The target is the protein component of ribonuclease P from Microlunatus, or possibly one domain of it: MLPARLRMRASAEFRATISTGRRIRRSTLMLYVAEPSDAEHSSAAGPRIGLIVGRNVGNAVQRNRVKRRLRHGVARLLEEEPTQARIVIRAFPSAAAGSDRVIEDLSSAWHAGLNEKKRIRP

The starting design is an 89-residue helical minibinder: SPIELLRELEKAVDNEDKKGMMKTVNAVMDELKATGMHKFIDLAFDVYFAIREFIEAINEGSPDAEKKKKKAKRLTKQLLNEVIEYLSQ

Predicted starting complex, target first:
């Protein structure tokens, strides 16, 4: 379970992460990864995780299902690849298909975005 | 008001005013929070992403710019209409 203290709530925090972060696109989602804004604001409080599942993904039931899958996936990834990064996950409409692709895309994008070894050019 | 800001955003999209679009969409999101209209945040983010994608298409000279403009206009109008309906209750 993703702890509430790590969840982004204010839209301004989401927008800051989106505007400054690296973008990693997959078929069901986009990952935005930004470093803490500066040393004075990186209090070692942990990462900040935001989920955006827009109206174009589906009805409320479908959107909540996608959100729950992403929260579970993030919690697992944080155990395996700890970070202090600010991360926003934006779901695409294809995320509602009810497949495990969302989890696969999240893991793949997470690994690529946090390693920064090579960015795949489209 | 969110209505006035959304109408301003429509004008900025029509005029392809990149700075105006970004400033105004941020103001829309701040205003929706300030007025307690949290039910629109998901649609507001759809608008926000459409605006950013349109600005990117303009900057890159992409052949997709017209398609991105149409999407930004459509989503902005959708949010405006839903806010108007909500406030008329």
């Amino acid at each position: 379970m993703l702890p509430a203290r790590l969840r982004m709530r204010a839209s301004a925090e989401f927008r800051a992460t989106i505007s400054t972060g690296r973008r990693i696109r997959r078929s069901t989602l986009m990952l935005y990864v930004a470093e803490p804004s500066d040393a004075e604001h990186s209090s070692a409080a942990g990462p900040r995780i935001g989920l955006i599942v827009g109206r174009n993904v589906g009805n409320a039931v479908q959107r909540n299902r996608v959100k729950r899958r992403l929260r579970h996936g993030v919690a697992r990834l944080l155990e395996e690849e700890p970070t202090q990064a600010r991360i926003v996950i934006r779901a695409f409409p294809s995320a509602a298909a009810g497949s495990d692709r969302v989890i696969e895309d999240l893991s793949s994008a997470w690994h690529a975005g946090l390693n920064e070894k090579k960015r795949i050019r489209p | 008001s969110p209505i006035e800001l959304l109408r301003e955003l429509e004008k900025a999209v029509d005029n392809e005013d990149k700075k105006g679009m970004m400033k105004t969409v941020n103001a829309v999101m701040d205003e929706l929070k300030a007025t307690g209209m949290h039910k629109f945040i998901d649609l507001a983010f759809d608008v926000y992403f459409a605006i950013r994608e349109f600005i990117e298409a303009i900057n890159e000279g992409s052949p997709d710019a017209e398609k991105k403009k149409k999407k930004a206009k459509r989503l902005t109008k959708q949010l405006l209409n839903e806010v108007i309906e909500y406030l008329s209750q």

The site on the target combines helical residues (S11, F14, R15, I18, S19, R55, N56, R63, K67), strand residues (R23, Y32, I52, R90) and loop residues (R9, A10, V53, G54). It offers hydrophobic side chains among many basic ones, and the binder meets it mainly with helices 2 and 3. Nothing here is measured in a laboratory: every structure is predicted, and every outcome is a computed judgement of the interface. Each variant is made from, and compared with, the best design so far, called the parent sequence.

The first variant is L43W/Y48S/F49R/R52L, all in binder helix 3. In the parent sequence, L43 rests on target R55, Y48 on target R15 and I18, F49 on target I18, Y32, I52 and R90, and R52 on target I18. The variant is a far poorer predicted binder, and no reliable complex is modelled. Removing two aromatic rings and bringing a positive charge near target R90 are plausible causes, although the edits cannot be judged separately.

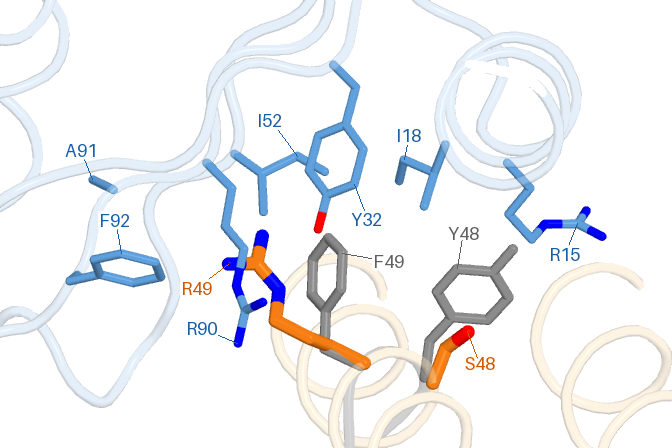
F49R and Y48S overlaid on the parent pose near target R15, I18, Y32, I52 and R90, with old side chains gray, new ones orange and target residues blue. The close-ups each come from a single predicted structure, whose polar contacts are dashed; the text counts only contacts that most of the models share.

In D30N/D42T/Y48S/R52N, the edited D30 (helix 2) and D42 (helix 3) start out in salt bridges with target R15 and R63, while Y48 and R52 both touch target I18. The result is a much poorer predicted binder whose placement is uncertain. Neutral side chains cannot form those salt bridges, and serine cannot cover the surface that tyrosine does, so several losses may add up.

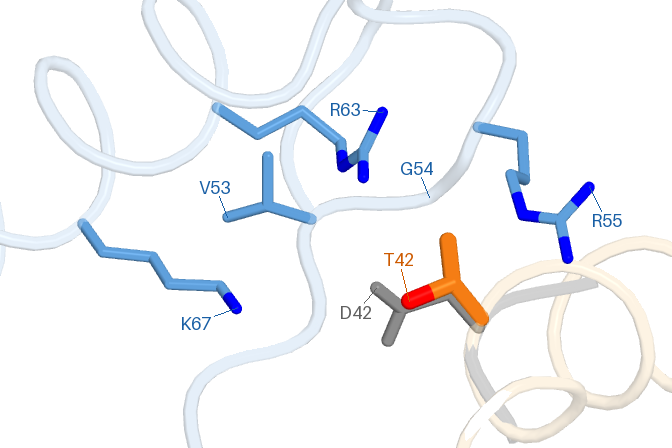
D42T overlaid on the parent pose near target G54, R55, R63 and K67.

D30P alters only the aspartate that pairs with target R15. This makes a poorer predicted binder. The proline merely grazes target S11 and R15, and binder F45 loses contact with target S11, although binder K33 gains a hydrogen bond to the backbone of target R9. The missing salt bridge is a likely cause, but proline also lacks the amide hydrogen that a helix needs and may distort helix 2.

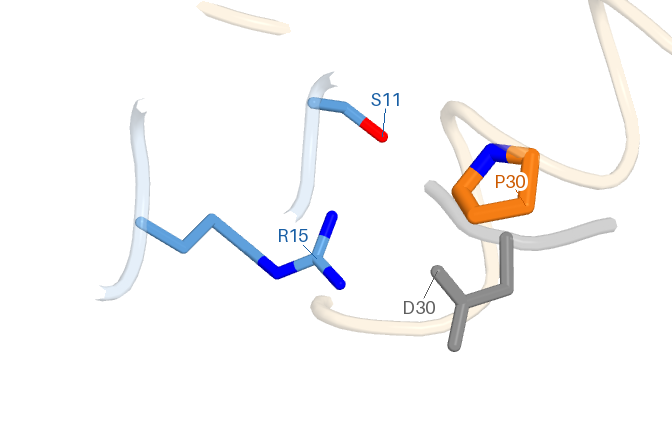
D30P with target S11 and R15.

F49Y/E53L/E56D/E82A changes the ring at 49 together with E53 and E56 in helix 3 and E82 in helix 4, which form salt bridges with target R90, R23 and R55, respectively. A far poorer predicted binder results, with no dependable pose. Two charges disappear, another sits on a shorter side chain, and a hydroxyl is added at a largely nonpolar contact; any of these could contribute.

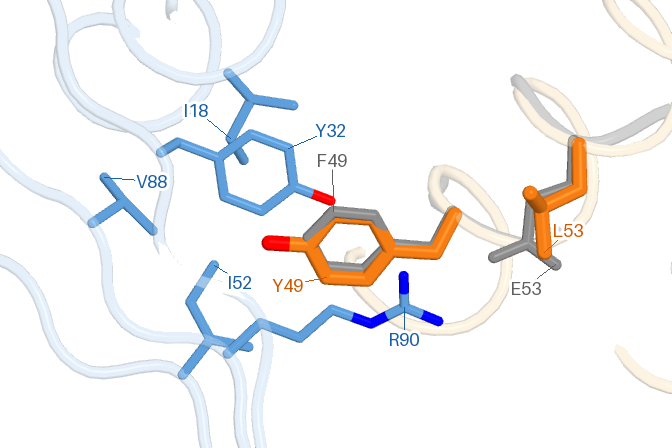
F49Y and E53L overlaid on the parent pose near target I18, Y32, I52 and R90.

F45W enlarges a helix 3 residue that lies against target S11, F14 and I52. The variant is a better predicted binder and becomes the parent sequence. The tryptophan keeps target F14 and I52 and reaches I18 in place of S11. Nearby, binder D42 and D46 settle against target R63 and R55, and binder K33 bonds to the backbone of target R9, while binder M29 and F49 lose their packing on target R15 and Y32. The broader indole ring probably fills the hydrophobic patch more completely.

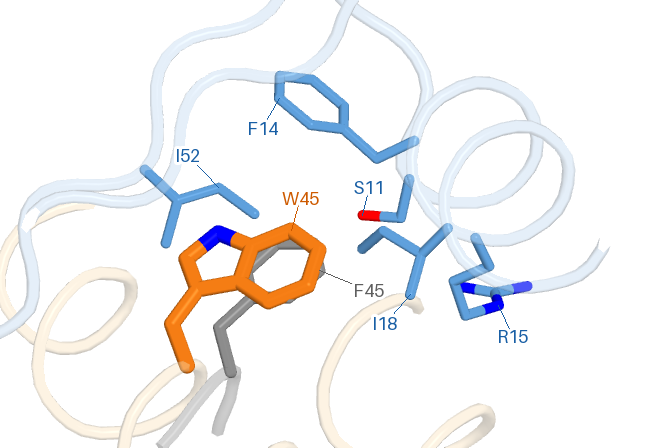
F45W with target S11, F14, R15, I18 and I52.

K33W/L43Q/W45E/D46T replaces that tryptophan, the lysine bonded to target R9 and the leucine on target R55. It also replaces D46, which lies along target G54, R55 and N56 and hydrogen-bonds to the backbone of the latter two. This is a much poorer predicted binder, for which no convincing complex emerges. Glutamate is ill suited to a hydrophobic patch, and threonine is unlikely to reproduce the carboxylate's backbone bonds, though neither effect is isolated.

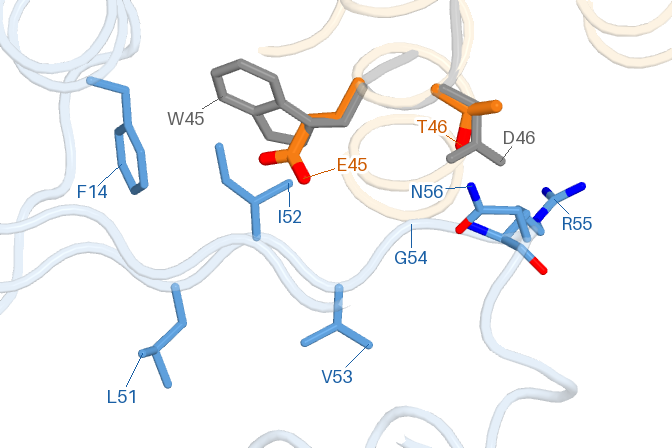
W45E and D46T overlaid on the parent pose near target F14, I52, G54, R55 and N56.

With K33M/L43M/F49H/E82R, the contacts at stake are those of K33 with target R9, of L43 and E82 with target R55, and of F49 with target I18, I52 and R90. The combination gives a far poorer predicted binder and no trustworthy pose. Charge reversal at 82 could turn attraction to target R55 into repulsion, and histidine is smaller and more polar than phenylalanine. The effect of the methionines is unknown.

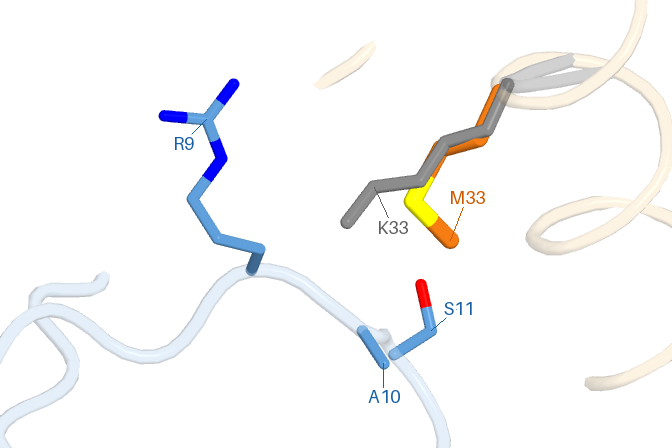
K33M overlaid on the parent pose near target R9, A10 and S11.

N26D/F40Q/W45Q/R52E edits N26 in helix 2, which touches and hydrogen-bonds to target R15, along with W45 on the hydrophobic patch. In helix 3 of the parent sequence, F40 only brushes target R55, and R52 only brushes target I18 and S19. The variant is a much poorer predicted binder that cannot be placed with confidence. Added negative charge might suit this basic target, but it seemingly cannot make up for the loss of the rings, of which W45 has the more extensive contact.

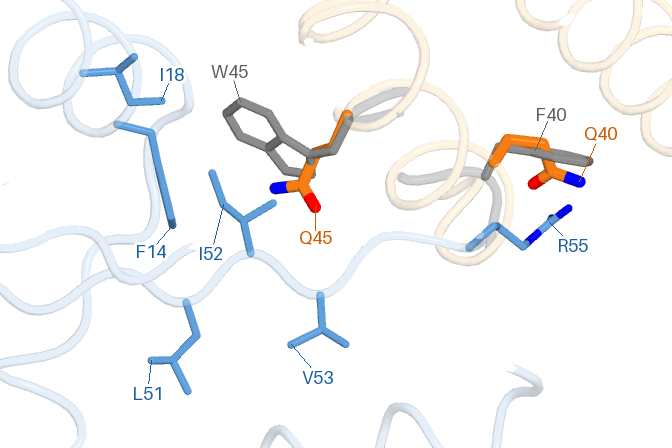
W45Q and F40Q overlaid on the parent pose near target F14, I18, I52 and R55.

D30S/D46T/F49Y/E56N affects the salt bridges to target R15 and R23, the bonds to the backbone of target R55 and N56, and the ring beside target I18 and I52. It yields a far poorer predicted binder, with the pose unresolved. Stripping acids from a face that meets so many arginines is one explanation, but the tyrosine may also play a part.

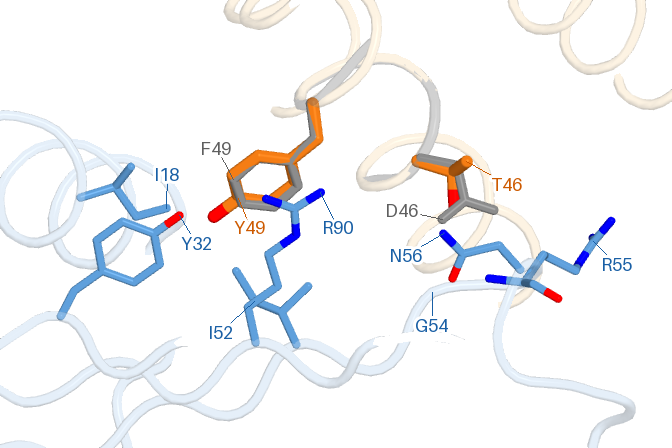
F49Y and D46T overlaid on the parent pose near target I18, I52, R55, N56 and R90.

In M29F/K33E/K39Q/E66P, the original M29 of helix 2 makes only glancing contact with target S11 and R15, and K33 bonds to the backbone of target R9. K39 in helix 3 has a backbone hydrogen bond with target R55, and E66 in helix 4 has no lasting target contact. Together the edits give a better predicted binder, and all are carried forward in the new parent sequence. F29 now lies against target S11 and R15, and E33 hydrogen-bonds to target S11, including its backbone. Q39 keeps the backbone bond, and P66 stays off the interface. Binder W45 extends to target S11 and R15, while binder D42 loses packing on target R63. Closer contact around target S11 and the removal of two lysines near a basic surface may both help, but no single edit can be credited.

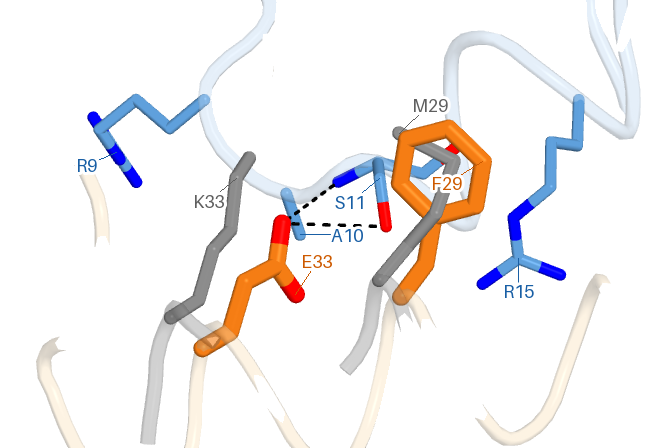
K33E and M29F with target R9, A10, S11 and R15.

E56H replaces the helix 3 glutamate that pairs with target R23. Predicted binding is about the same, so the parent sequence stands. The histidine makes no steady contact with the target, which suggests that this salt bridge contributes little, perhaps because water competes for it.

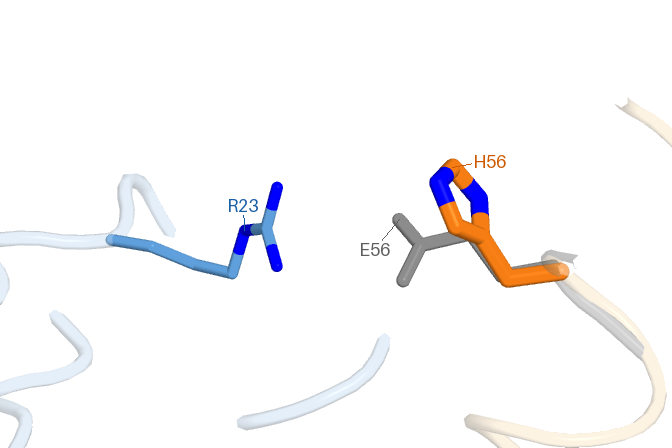
E56H with target R23.

Y48F removes the hydroxyl from the ring lying on target R15 and I18. The variant is a comparable predicted binder and is not retained. Phenylalanine touches the same target residues, so the ring appears to provide the contact without help from the hydroxyl.

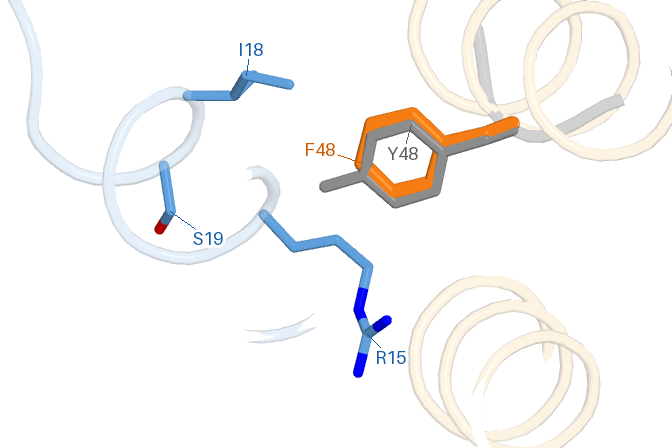
Y48F with target R15, I18 and S19.

K68A shortens a helix 4 lysine that has no persistent contact with the target. It leaves predicted binding essentially unchanged and is not kept. The alanine makes no such contact either, and a positive charge here probably lies too far from the target to matter.

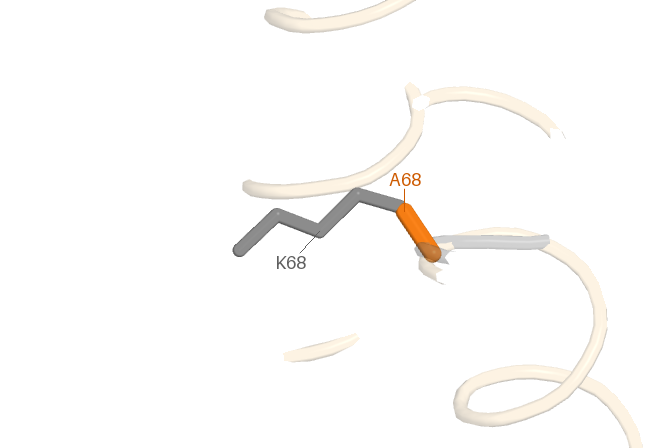
K68A, with no target residue close enough to be drawn.

E56Y puts an aromatic ring in place of the glutamate paired with target R23. This is neither a better nor a poorer predicted binder, and the parent sequence remains. Although tyrosine can stack on arginine, it finds no stable contact here, and losing the salt bridge again seems to cost little.

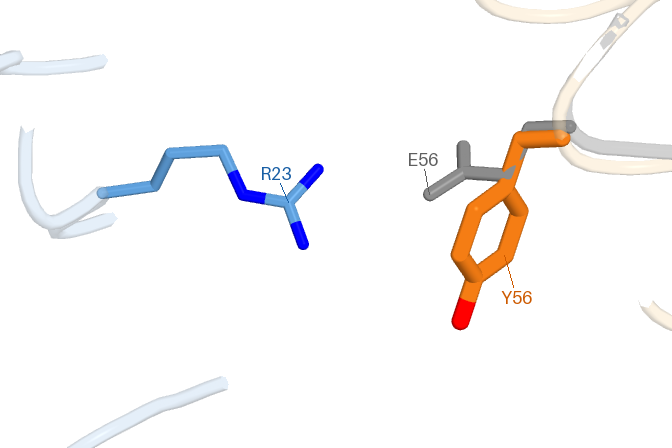
E56Y with target R23.

D46S/F49L/E53Q/E82K changes the aspartate bonded to the backbone of target R55 and N56, the ring on target I18, I52 and R90, and the glutamates paired with target R90 and R55. The outcome is a much poorer predicted binder with no credible pose. Both acids beside target R55 are gone, one replaced by a potentially repulsive lysine, and target R90 loses both its acid and its ring. These changes may well act together.

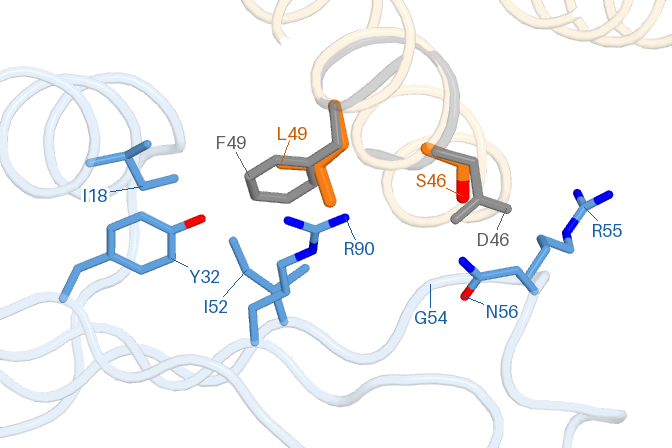
F49L and D46S overlaid on the parent pose near target I18, I52, R55, N56 and R90.

Q39D introduces an acid at the position that has a backbone hydrogen bond with target R55. The variant is an equivalent predicted binder and is not adopted. The bond persists with aspartate, as it does with lysine and glutamine, presumably because it depends on the main chain.

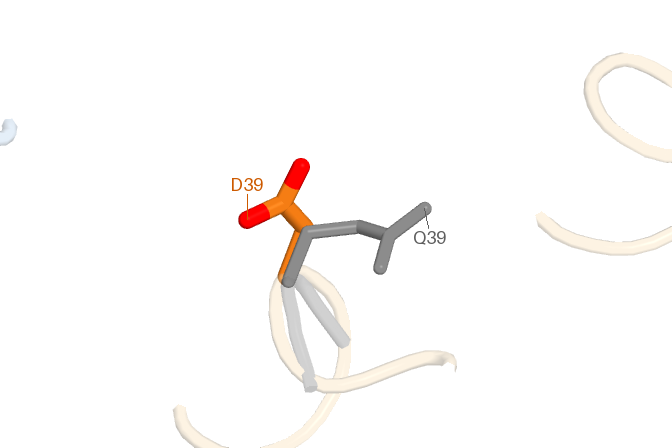
Q39D, with no target residue close enough to be drawn.

E56F exchanges the acidic partner of target R23 for a wholly nonpolar ring. Predicted binding stays level, and the parent sequence is kept. Like histidine and tyrosine, phenylalanine forms no lasting target contact, so position 56 appears tolerant.

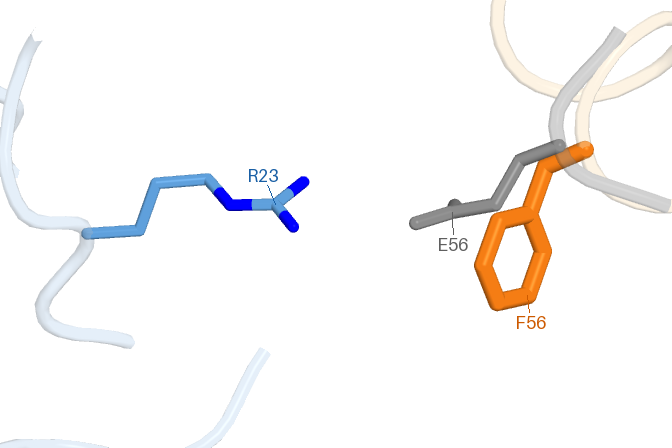
E56F with target R23.

The best design overall carries M29F/K33E/K39Q/F45W/E66P and is a far better predicted binder than the start, with a confidently modelled interface: SPIELLRELEKAVDNEDKKGMMKTVNAVFDELEATGMHQFIDLAWDVYFAIREFIEAINEGSPDAPKKKKKAKRLTKQLLNEVIEYLSQ

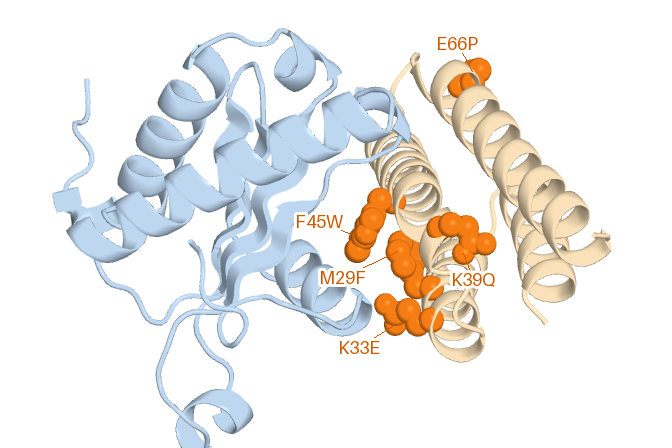
The final complex, with the target pale blue, the binder pale orange and the side chains that differ from the start shown as orange spheres.

The predictions favor a binder with an aromatic centre surrounded by acids. Binder position 45 does best with tryptophan, which covers target F14, I18 and I52 and reaches S11 and R15; this is the only gain traced to a single edit. Beside it, position 48 accepts tyrosine or phenylalanine, and F49 covers target I18, I52 and R90. On helix 2, binder N26 and D30 hold target R15, while F29 and E33, favored as part of a group, engage target S11. Among the other acids, D42 pairs with target R63 and K67, D46 bonds to the backbone of target R55 and N56, E53 pairs with target R90, and E82 pairs with target R55, on which binder L43 also rests.

The predictions argue against proline at binder position 30, polar replacements for W45, changes to F49, and removing or reversing several interface acids at once. Apart from the proline, these cautions rest on combined edits and do not show that any one residue is essential. Binder positions 39, 56 and 68 tolerate the single edits tried, and the behaviour of position 56 shows that a modelled salt bridge need not add appreciably to predicted binding.